A phenylalanine on one strand of the target, a DUF3892 domain-containing protein from Mucilaginibacter, offered its ring to both the framework and the CDR2 loop of a nanobody. Every structure here was modeled, so each effect on binding is a prediction and not a measurement.

Target sequence: MAVLRQVSCVTKRNYYFDPHEIIKSFGGEYLGFPWELPDYMVLHYIKTGMEKYYVQYGGRKIKIVVASHNGKEYLKAETDDYSPDTLLALPDCDVLKVVR

Starting nanobody: QVQLVESGGGLVQAGGSLRLSCAASGSNISEYDVGWYRQAPGKQRELVAAILLYLGIGYADSVKGRFTISRDNAKNTVYLQMNSLKPGDTAVYYCNLLRITDDDDNDYWGQGTQVTVSS

Predicted starting complex, target first:
Amino acid sequence: MAVLRQVSCVTKRNYYFDPHEIIKSFGGEYLGFPWELPDYMVLHYIKTGMEKYYVQYGGRKIKIVVASHNGKEYLKAETDDYSPDTLLALPDCDVLKVVR
Amino acid sequence: QVQLVESGGGLVQAGGSLRLSCAASGSNISEYDVGWYRQAPGKQRELVAAILLYLGIGYADSVKGRFTISRDNAKNTVYLQMNSLKPGDTAVYYCNLLRITDDDDNDYWGQGTQVTVSS
Repeated sequence: MAVLRQVSCVTKRNYYFDPHEIIKSFGGEYLGFPWELPDYMVLHYIKTGMEKYYVQYGGRKIKIVVASHNGKEYLKAETDDYSPDTLLALPDCDVLKVVR
Repeated sequence: QVQLVESGGGLVQAGGSLRLSCAASGSNISEYDVGWYRQAPGKQRELVAAILLYLGIGYADSVKGRFTISRDNAKNTVYLQMNSLKPGDTAVYYCNLLRITDDDDNDYWGQGTQVTVSS
């Protein structure tokens, strides 16, 4: 079984052509250590079965899944519709580092 | 049955170095997040360093720049290189393998090795 990781922050691109390209990276804290991975690495680890990722929302673990838009793959919470709104609502990883 | 055996502890003067080893059997360390914890008398056990699969390596602020965690998958062994040791590093050091999945929490510990840093 793939190792399970909580995503608790994202970073966003300053410029994008497609709204589904907004998220640049995914991050969190594991065992008290901050981590951050580019979107394409998270996508790769999900597709190869190396890791699974989730967000905590309303006391529930919601899986992060690969979705497709105009022939391009992107990441969303499993419960999101078209737009990855659950992921976009996460704090920015850079802001979390400053507050800590 | 997974077993972890720590070695390399001992008495050392402040400023000195030690290298801890953790030999694993019964499972491949390459499948786990690996870590070193320590516990001083009367204190809670604290994470010192970890290699997190696909996420990277982390160090506690108190040891950053002085300690280096590493592993040798071929020898199934985890290491902690401890340089510039301070009296505050005195503790029992424990090796840990951790793998949390949808189904299981696999959490294995060694018996510990004593490190004593004299001033």

Residues are numbered sequentially along each chain, not by an antibody scheme. That phenylalanine, target F33, lay against binder L47, A50 and L52. In CDR1, binder D33 formed a salt bridge with target R5 and a hydrogen bond to target Y30, while CDR3 ran along the target's N-terminus. Mutations are always in the binder, and each variant was compared with its parent, the best design up to that point.

Y54→L was computed to be unfavorable. In CDR2, the tyrosine had rested against target Y45, M50 and E51, and leucine reached the same residues. The smaller, wholly nonpolar side chain may have been a poorer match for a patch that includes a charge.

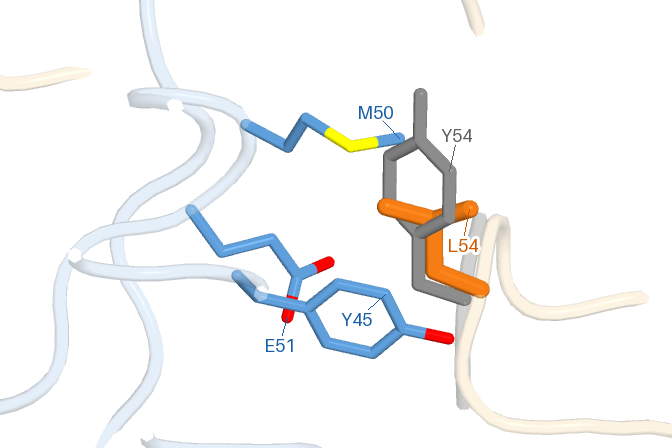
Y54→L beside target Y45, M50 and E51, with the old side chain gray, the new one orange and target residues blue. Dashes in these pictures mark polar contacts in a single prediction; only those that persist from model to model count as bonds in the text.

The CDR2 variant L52→I/Y54→H/L55→Y also came out unfavorable in the calculation. Isoleucine kept leucine's contacts with target Y30 and F33, and histidine added a hydrogen bond to target E51. Binder Y55 left target R5, stayed on W35, and reached L37 and E36, hydrogen-bonding to the latter's backbone. The new hydrogen bonds were not enough, though no single mutation could be blamed.

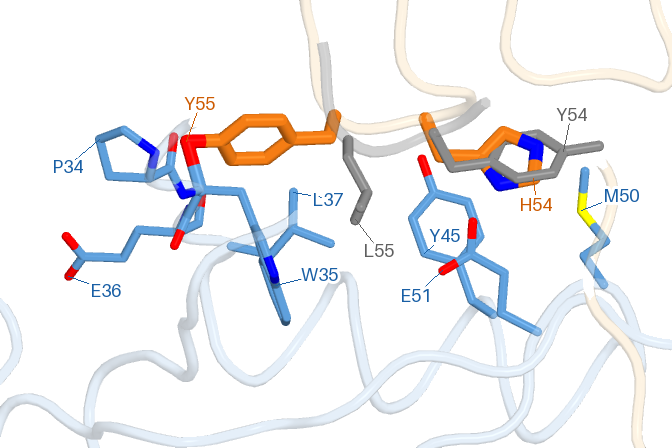
L55→Y and Y54→H with target W35, E36, L37, Y45, M50 and E51.

For L53→N/D103→E, the computed effect was favorable, and this variant became the parent. In CDR2, position 53 lost its backbone hydrogen bond to target R5 and only grazed that residue. In CDR3, the longer glutamate settled against target M1, which aspartate had hardly reached. That extra reach may have helped, but the two mutations were not separated.

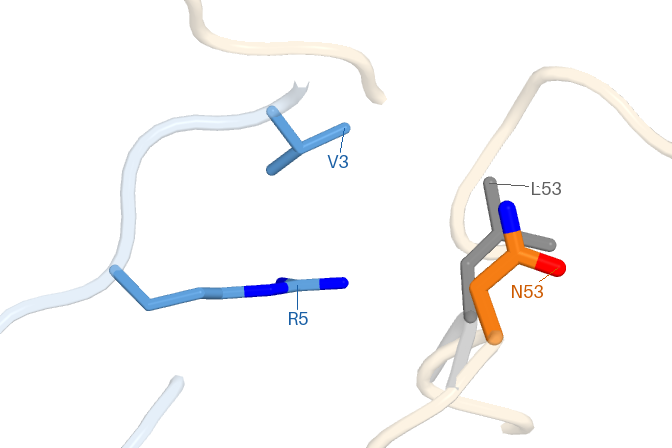
L53→N near target V3 and R5.

G58→K was computed to be strongly unfavorable. The CDR2 glycine had only brushed target F33, and with lysine the complex could not be modeled reliably. A flexible, charged side chain was plausibly a poor neighbor for that hydrophobic ring.

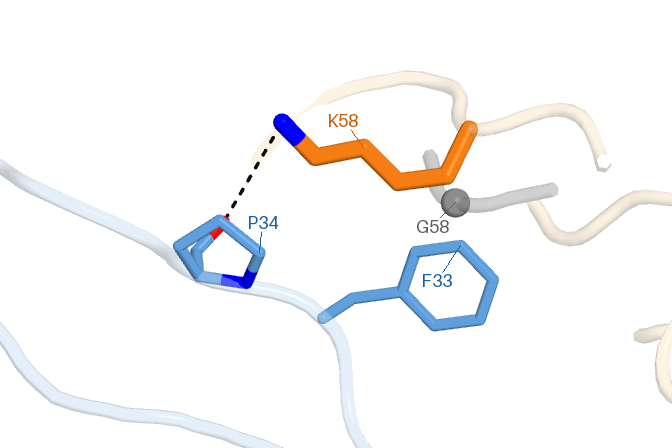
G58→K near target F33 and P34.

Y54→R/G58→K/I100→E was likewise predicted to be highly unfavorable, with no dependable binding mode. In the parent, CDR3 residue I100 had paired backbone to backbone with target L4. Because the lysine had done comparable damage alone, this variant said little about the other two mutations.

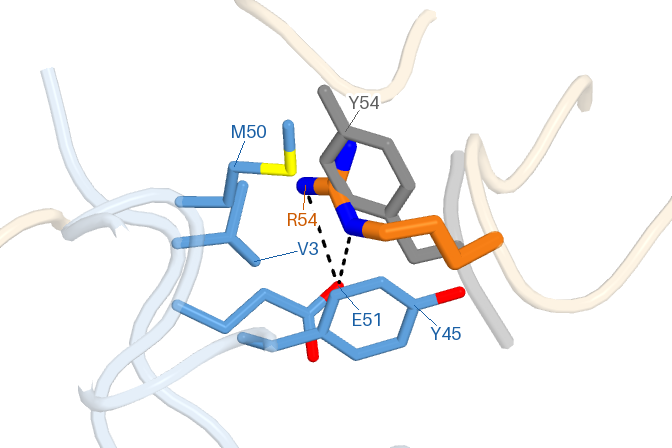
Y54→R with target V3, Y45, M50 and E51.

L52→I/Y54→H/D102→E was computed to be about neutral, so the parent stayed. Binder L52 had touched target Y30, L31 and F33, whereas isoleucine kept only Y30. Histidine again hydrogen-bonded to target E51. In CDR3, glutamate retained aspartate's salt bridge with target K52, added one with K63 and leaned on L4. Gains and losses apparently balanced.

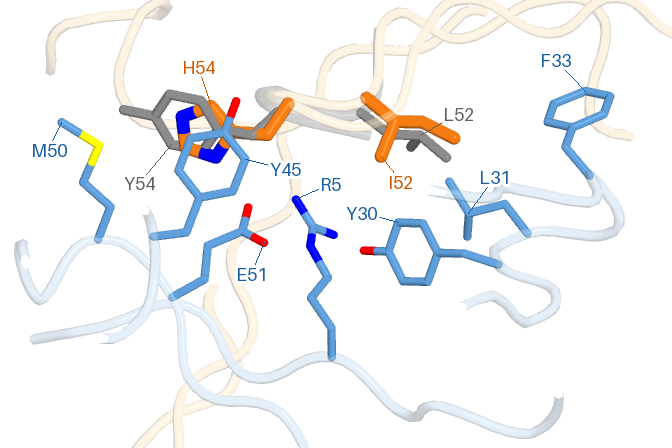
Y54→H and L52→I with target Y30, L31, F33, Y45, M50 and E51.

On its own, L52→I proved strongly unfavorable in the prediction. Position 52 again gave up target L31 and F33, even as binder N53 gained a backbone hydrogen bond to target R5 and binder L55 reached target L37. Isoleucine branches closer to the backbone than leucine, and in this parent that shape seemed to cost hydrophobic contact. By comparison, Y54→H and D102→E together had evidently offset the damage.

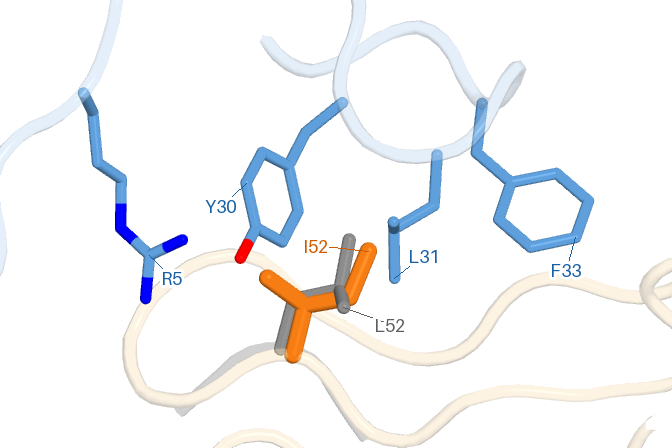
L52→I with target R5, Y30, L31 and F33.

The computed result for L52→I/G58→F was unfavorable. Isoleucine was still confined to target Y30, binder A50 left target F33, and binder D33 lost its salt bridge with target R5. Phenylalanine, however, lay against target F33, which glycine had scarcely met. The setback was smaller than with isoleucine alone, suggesting that the ring made up some of the loss.

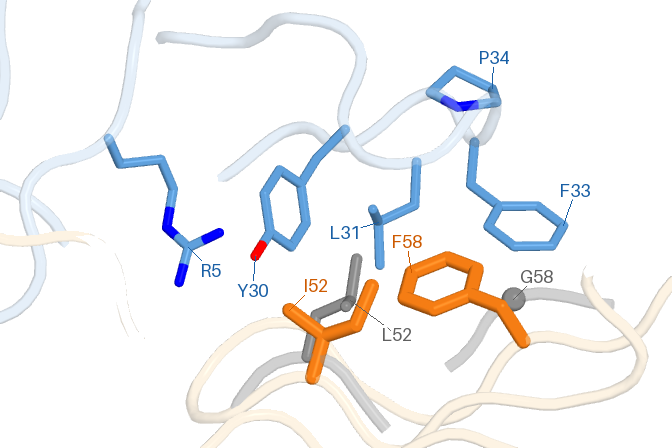
L52→I and G58→F with target Y30, L31, F33 and P34.

Y54→P/Y59→R/I100→T was computed to be very unfavorable, and the nanobody could not be placed with any certainty. Proline removed the ring beside target Y45 and constrained the CDR2 backbone. Arginine put a charge where binder Y59 had skimmed target F33, and threonine altered the residue paired with target L4. Any of these could have contributed.

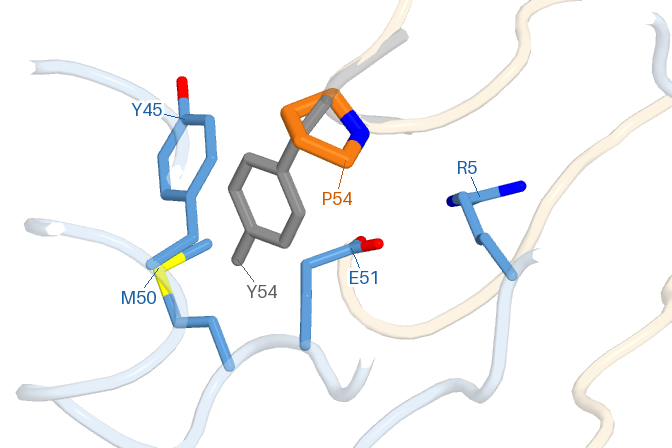
Y54→P with target R5, Y45, M50 and E51.

With D33→V/R99→W/E103→M, the prediction was again sharply unfavorable, and no trustworthy complex emerged. Valine could not replace aspartate's salt bridge with target R5. The other mutations made CDR3 more hydrophobic where it had met target M1 and V3, but their share of the loss was unknown.

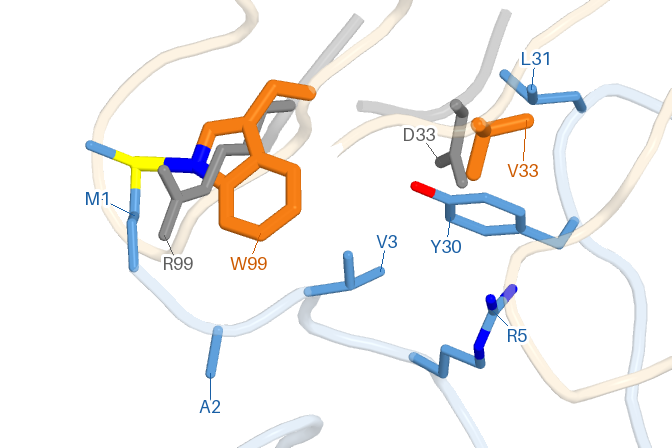
D33→V and R99→W with target M1, V3, R5 and Y30.

L55→F/Y59→R was computed to be unfavorable by a wide margin, leaving the binding mode unresolved. Leucine had fitted among target R5, Y30 and W35, where a rigid ring may have been awkward. The arginine near target F33 was an equally possible cause.

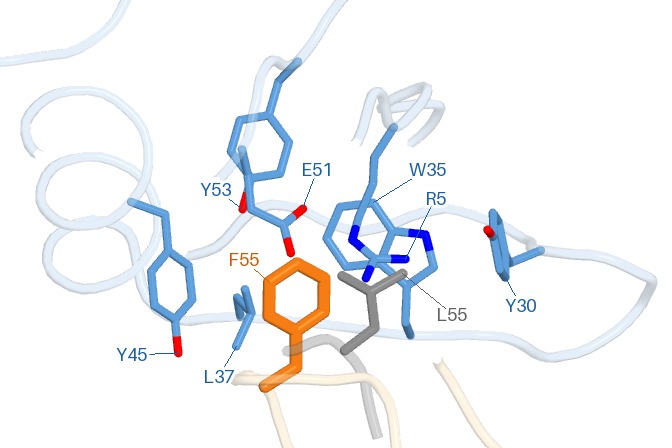
L55→F with target R5, Y30, W35 and L37.

Y59→V/R99→Y had an unfavorable computed effect. Valine remained as marginal to target F33 as tyrosine had been. In CDR3, the new tyrosine lay against target M1 and V3 and hydrogen-bonded to the M1 backbone, where the parent's arginine had made only light contact. These closer contacts did not explain the decline.

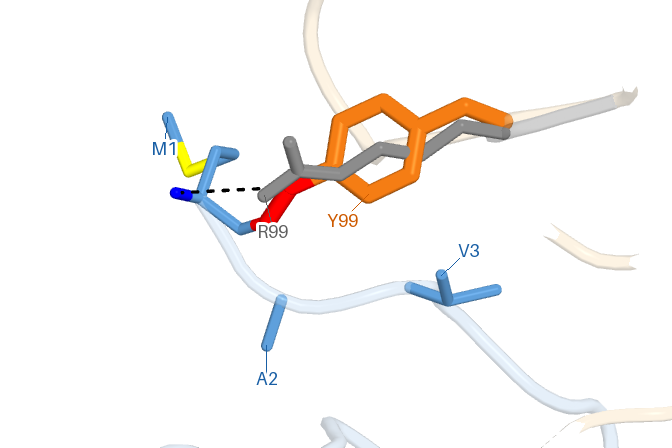
R99→Y with target M1, A2 and V3.

D33→S/T101→F/E103→V was predicted to be heavily unfavorable and yielded no credible arrangement of the two proteins. Serine removed the charge that had paired with target R5, while both CDR3 mutations replaced polar residues lying against target M1. The cause could not be narrowed further.

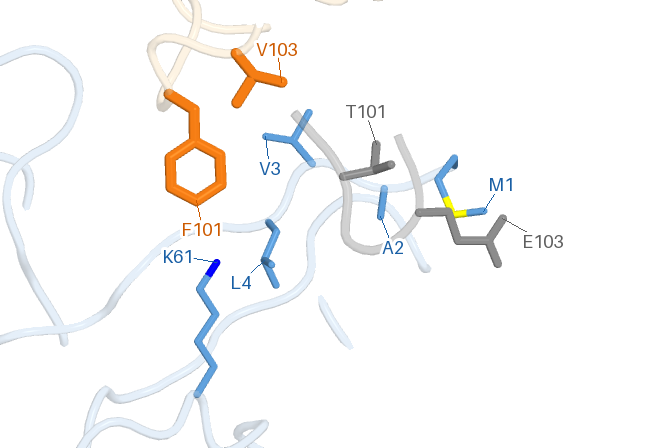
T101→F and E103→V, laid onto the parent's pose, with target M1, A2, V3 and L4.

For G58→A/Y59→V/T101→P, the calculation also gave a strongly unfavorable result, without a reliable structure. The first two mutations bordered target F33. Proline, replacing a threonine that had touched target M1, may have distorted the backbone next to the pairing of binder I100 with target L4.

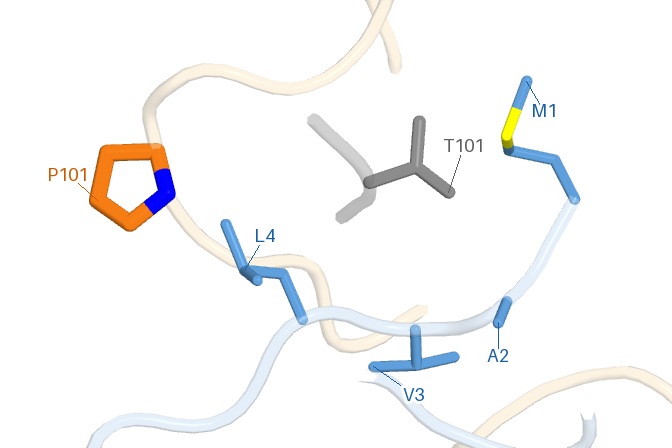
T101→P, laid onto the parent's pose, with target M1, A2, V3 and L4.

Y54→R/G58→F/D102→E was computed to be favorable and became the new parent. Arginine kept tyrosine's contacts with target Y45, M50 and E51 and formed a salt bridge with E51, despite lying near the like charge of target R5. Phenylalanine covered target F33 as binder A50 and L52 withdrew from it. Glutamate kept the salt bridge to target K52 and added contact with L4. Each change made chemical sense, but the credit belonged to the set.

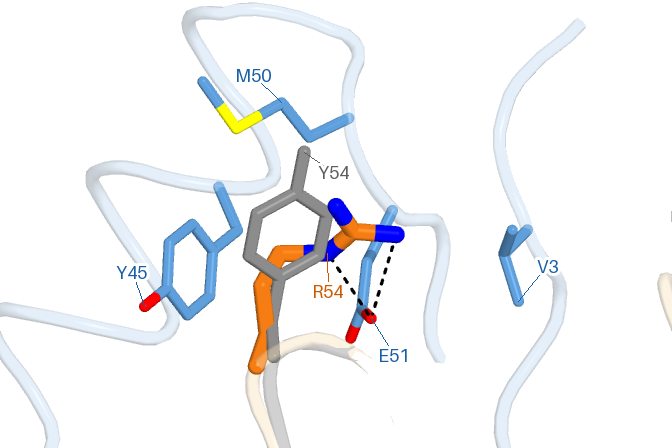
Y54→R with target V3, Y45, M50 and E51.

In this background, L52→I was computed to be favorable, and it was carried forward. Leucine had been touching only target Y30, and isoleucine added L31. The gain came even though binder D33 and N53 lost their salt bridge and backbone hydrogen bond, respectively, to target R5. With binder F58 now covering target F33, position 52 plausibly no longer needed leucine's reach. The same mutation had thus given opposite predictions in different parents.

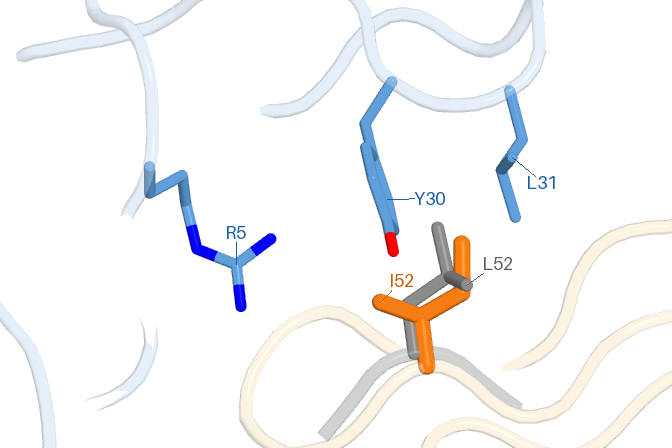
L52→I with target R5, Y30 and L31.

N53→Y/Y59→I turned out unfavorable in the model. Asparagine had only grazed target R5 and E51, whereas tyrosine rested on target V3 and restored the backbone hydrogen bond to R5. Isoleucine stayed peripheral to target F33, and binder R54 moved away from target R5. Nothing in these contacts accounted for the loss.

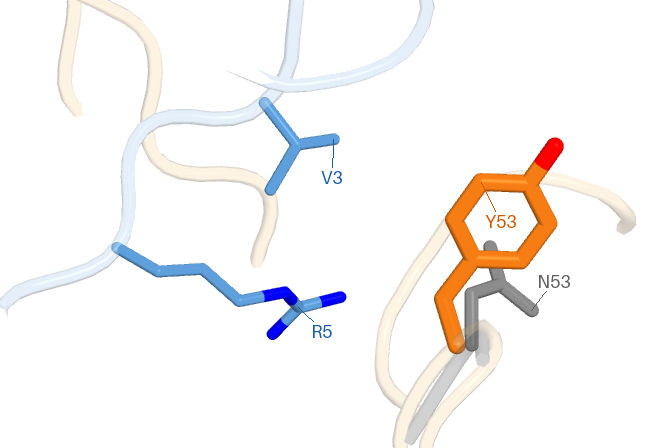
N53→Y with target V3 and R5.

D33→N was computed to be strongly unfavorable. Asparagine preserved the hydrogen bond to target Y30, although binder R99 lost contact with target V3. Since the side chains are nearly the same size, the negative charge probably mattered, perhaps by offsetting nearby target R5 even without a direct salt bridge. That reading also fitted the variants containing valine or serine here.

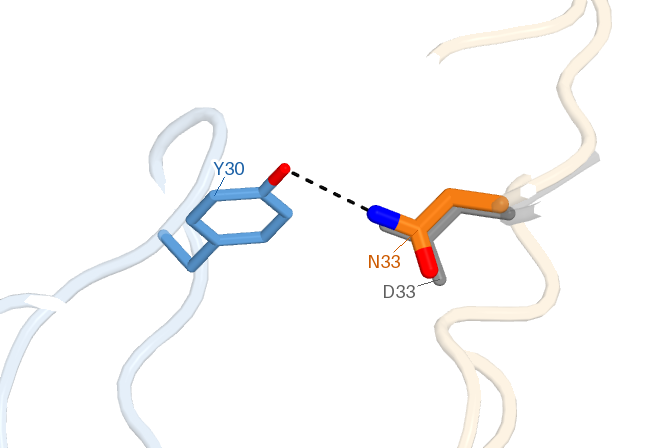
D33→N beside target Y30.

The best design overall carried L52→I/L53→N/Y54→R/G58→F/D102→E/D103→E. It was computed to be far more favorable than the start, and its interface was modeled with confidence.

Final nanobody: QVQLVESGGGLVQAGGSLRLSCAASGSNISEYDVGWYRQAPGKQRELVAAIINRLGIFYADSVKGRFTISRDNAKNTVYLQMNSLKPGDTAVYYCNLLRITEEDDNDYWGQGTQVTVSS

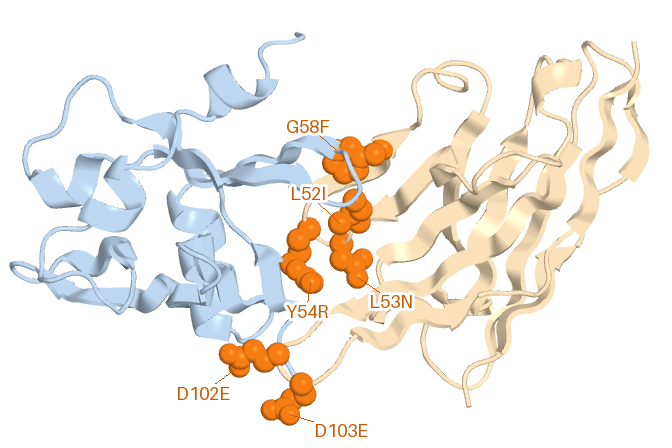
The final complex, with the target pale blue, the binder pale orange and side chains that differ from the start as orange spheres.

For this target, the predictions favored hydrophobic cover for its Y30, L31 and F33, supplied by binder L47, I52, F58 and L98. Isoleucine suited position 52 only once R54, F58 and E102 were in place. Binder L55 lay against target W35 and L37, and arginine at 54 offered both a long chain for target Y45 and M50 and a charge for E51. Acidic side chains were favored at binder 33, near target Y30 and R5, and at 102, opposite target K52. CDR3 followed the target's N-terminus, with I100 pairing with the L4 backbone and R99, T101 and E103 around M1.

The clearest things to avoid, according to the predictions, were neutralizing binder D33, placing lysine at 58 and putting leucine at 54. Prolines in the contact loops and replacements of binder Y59 appeared only in unfavorable combinations, so they called for caution without being individually to blame.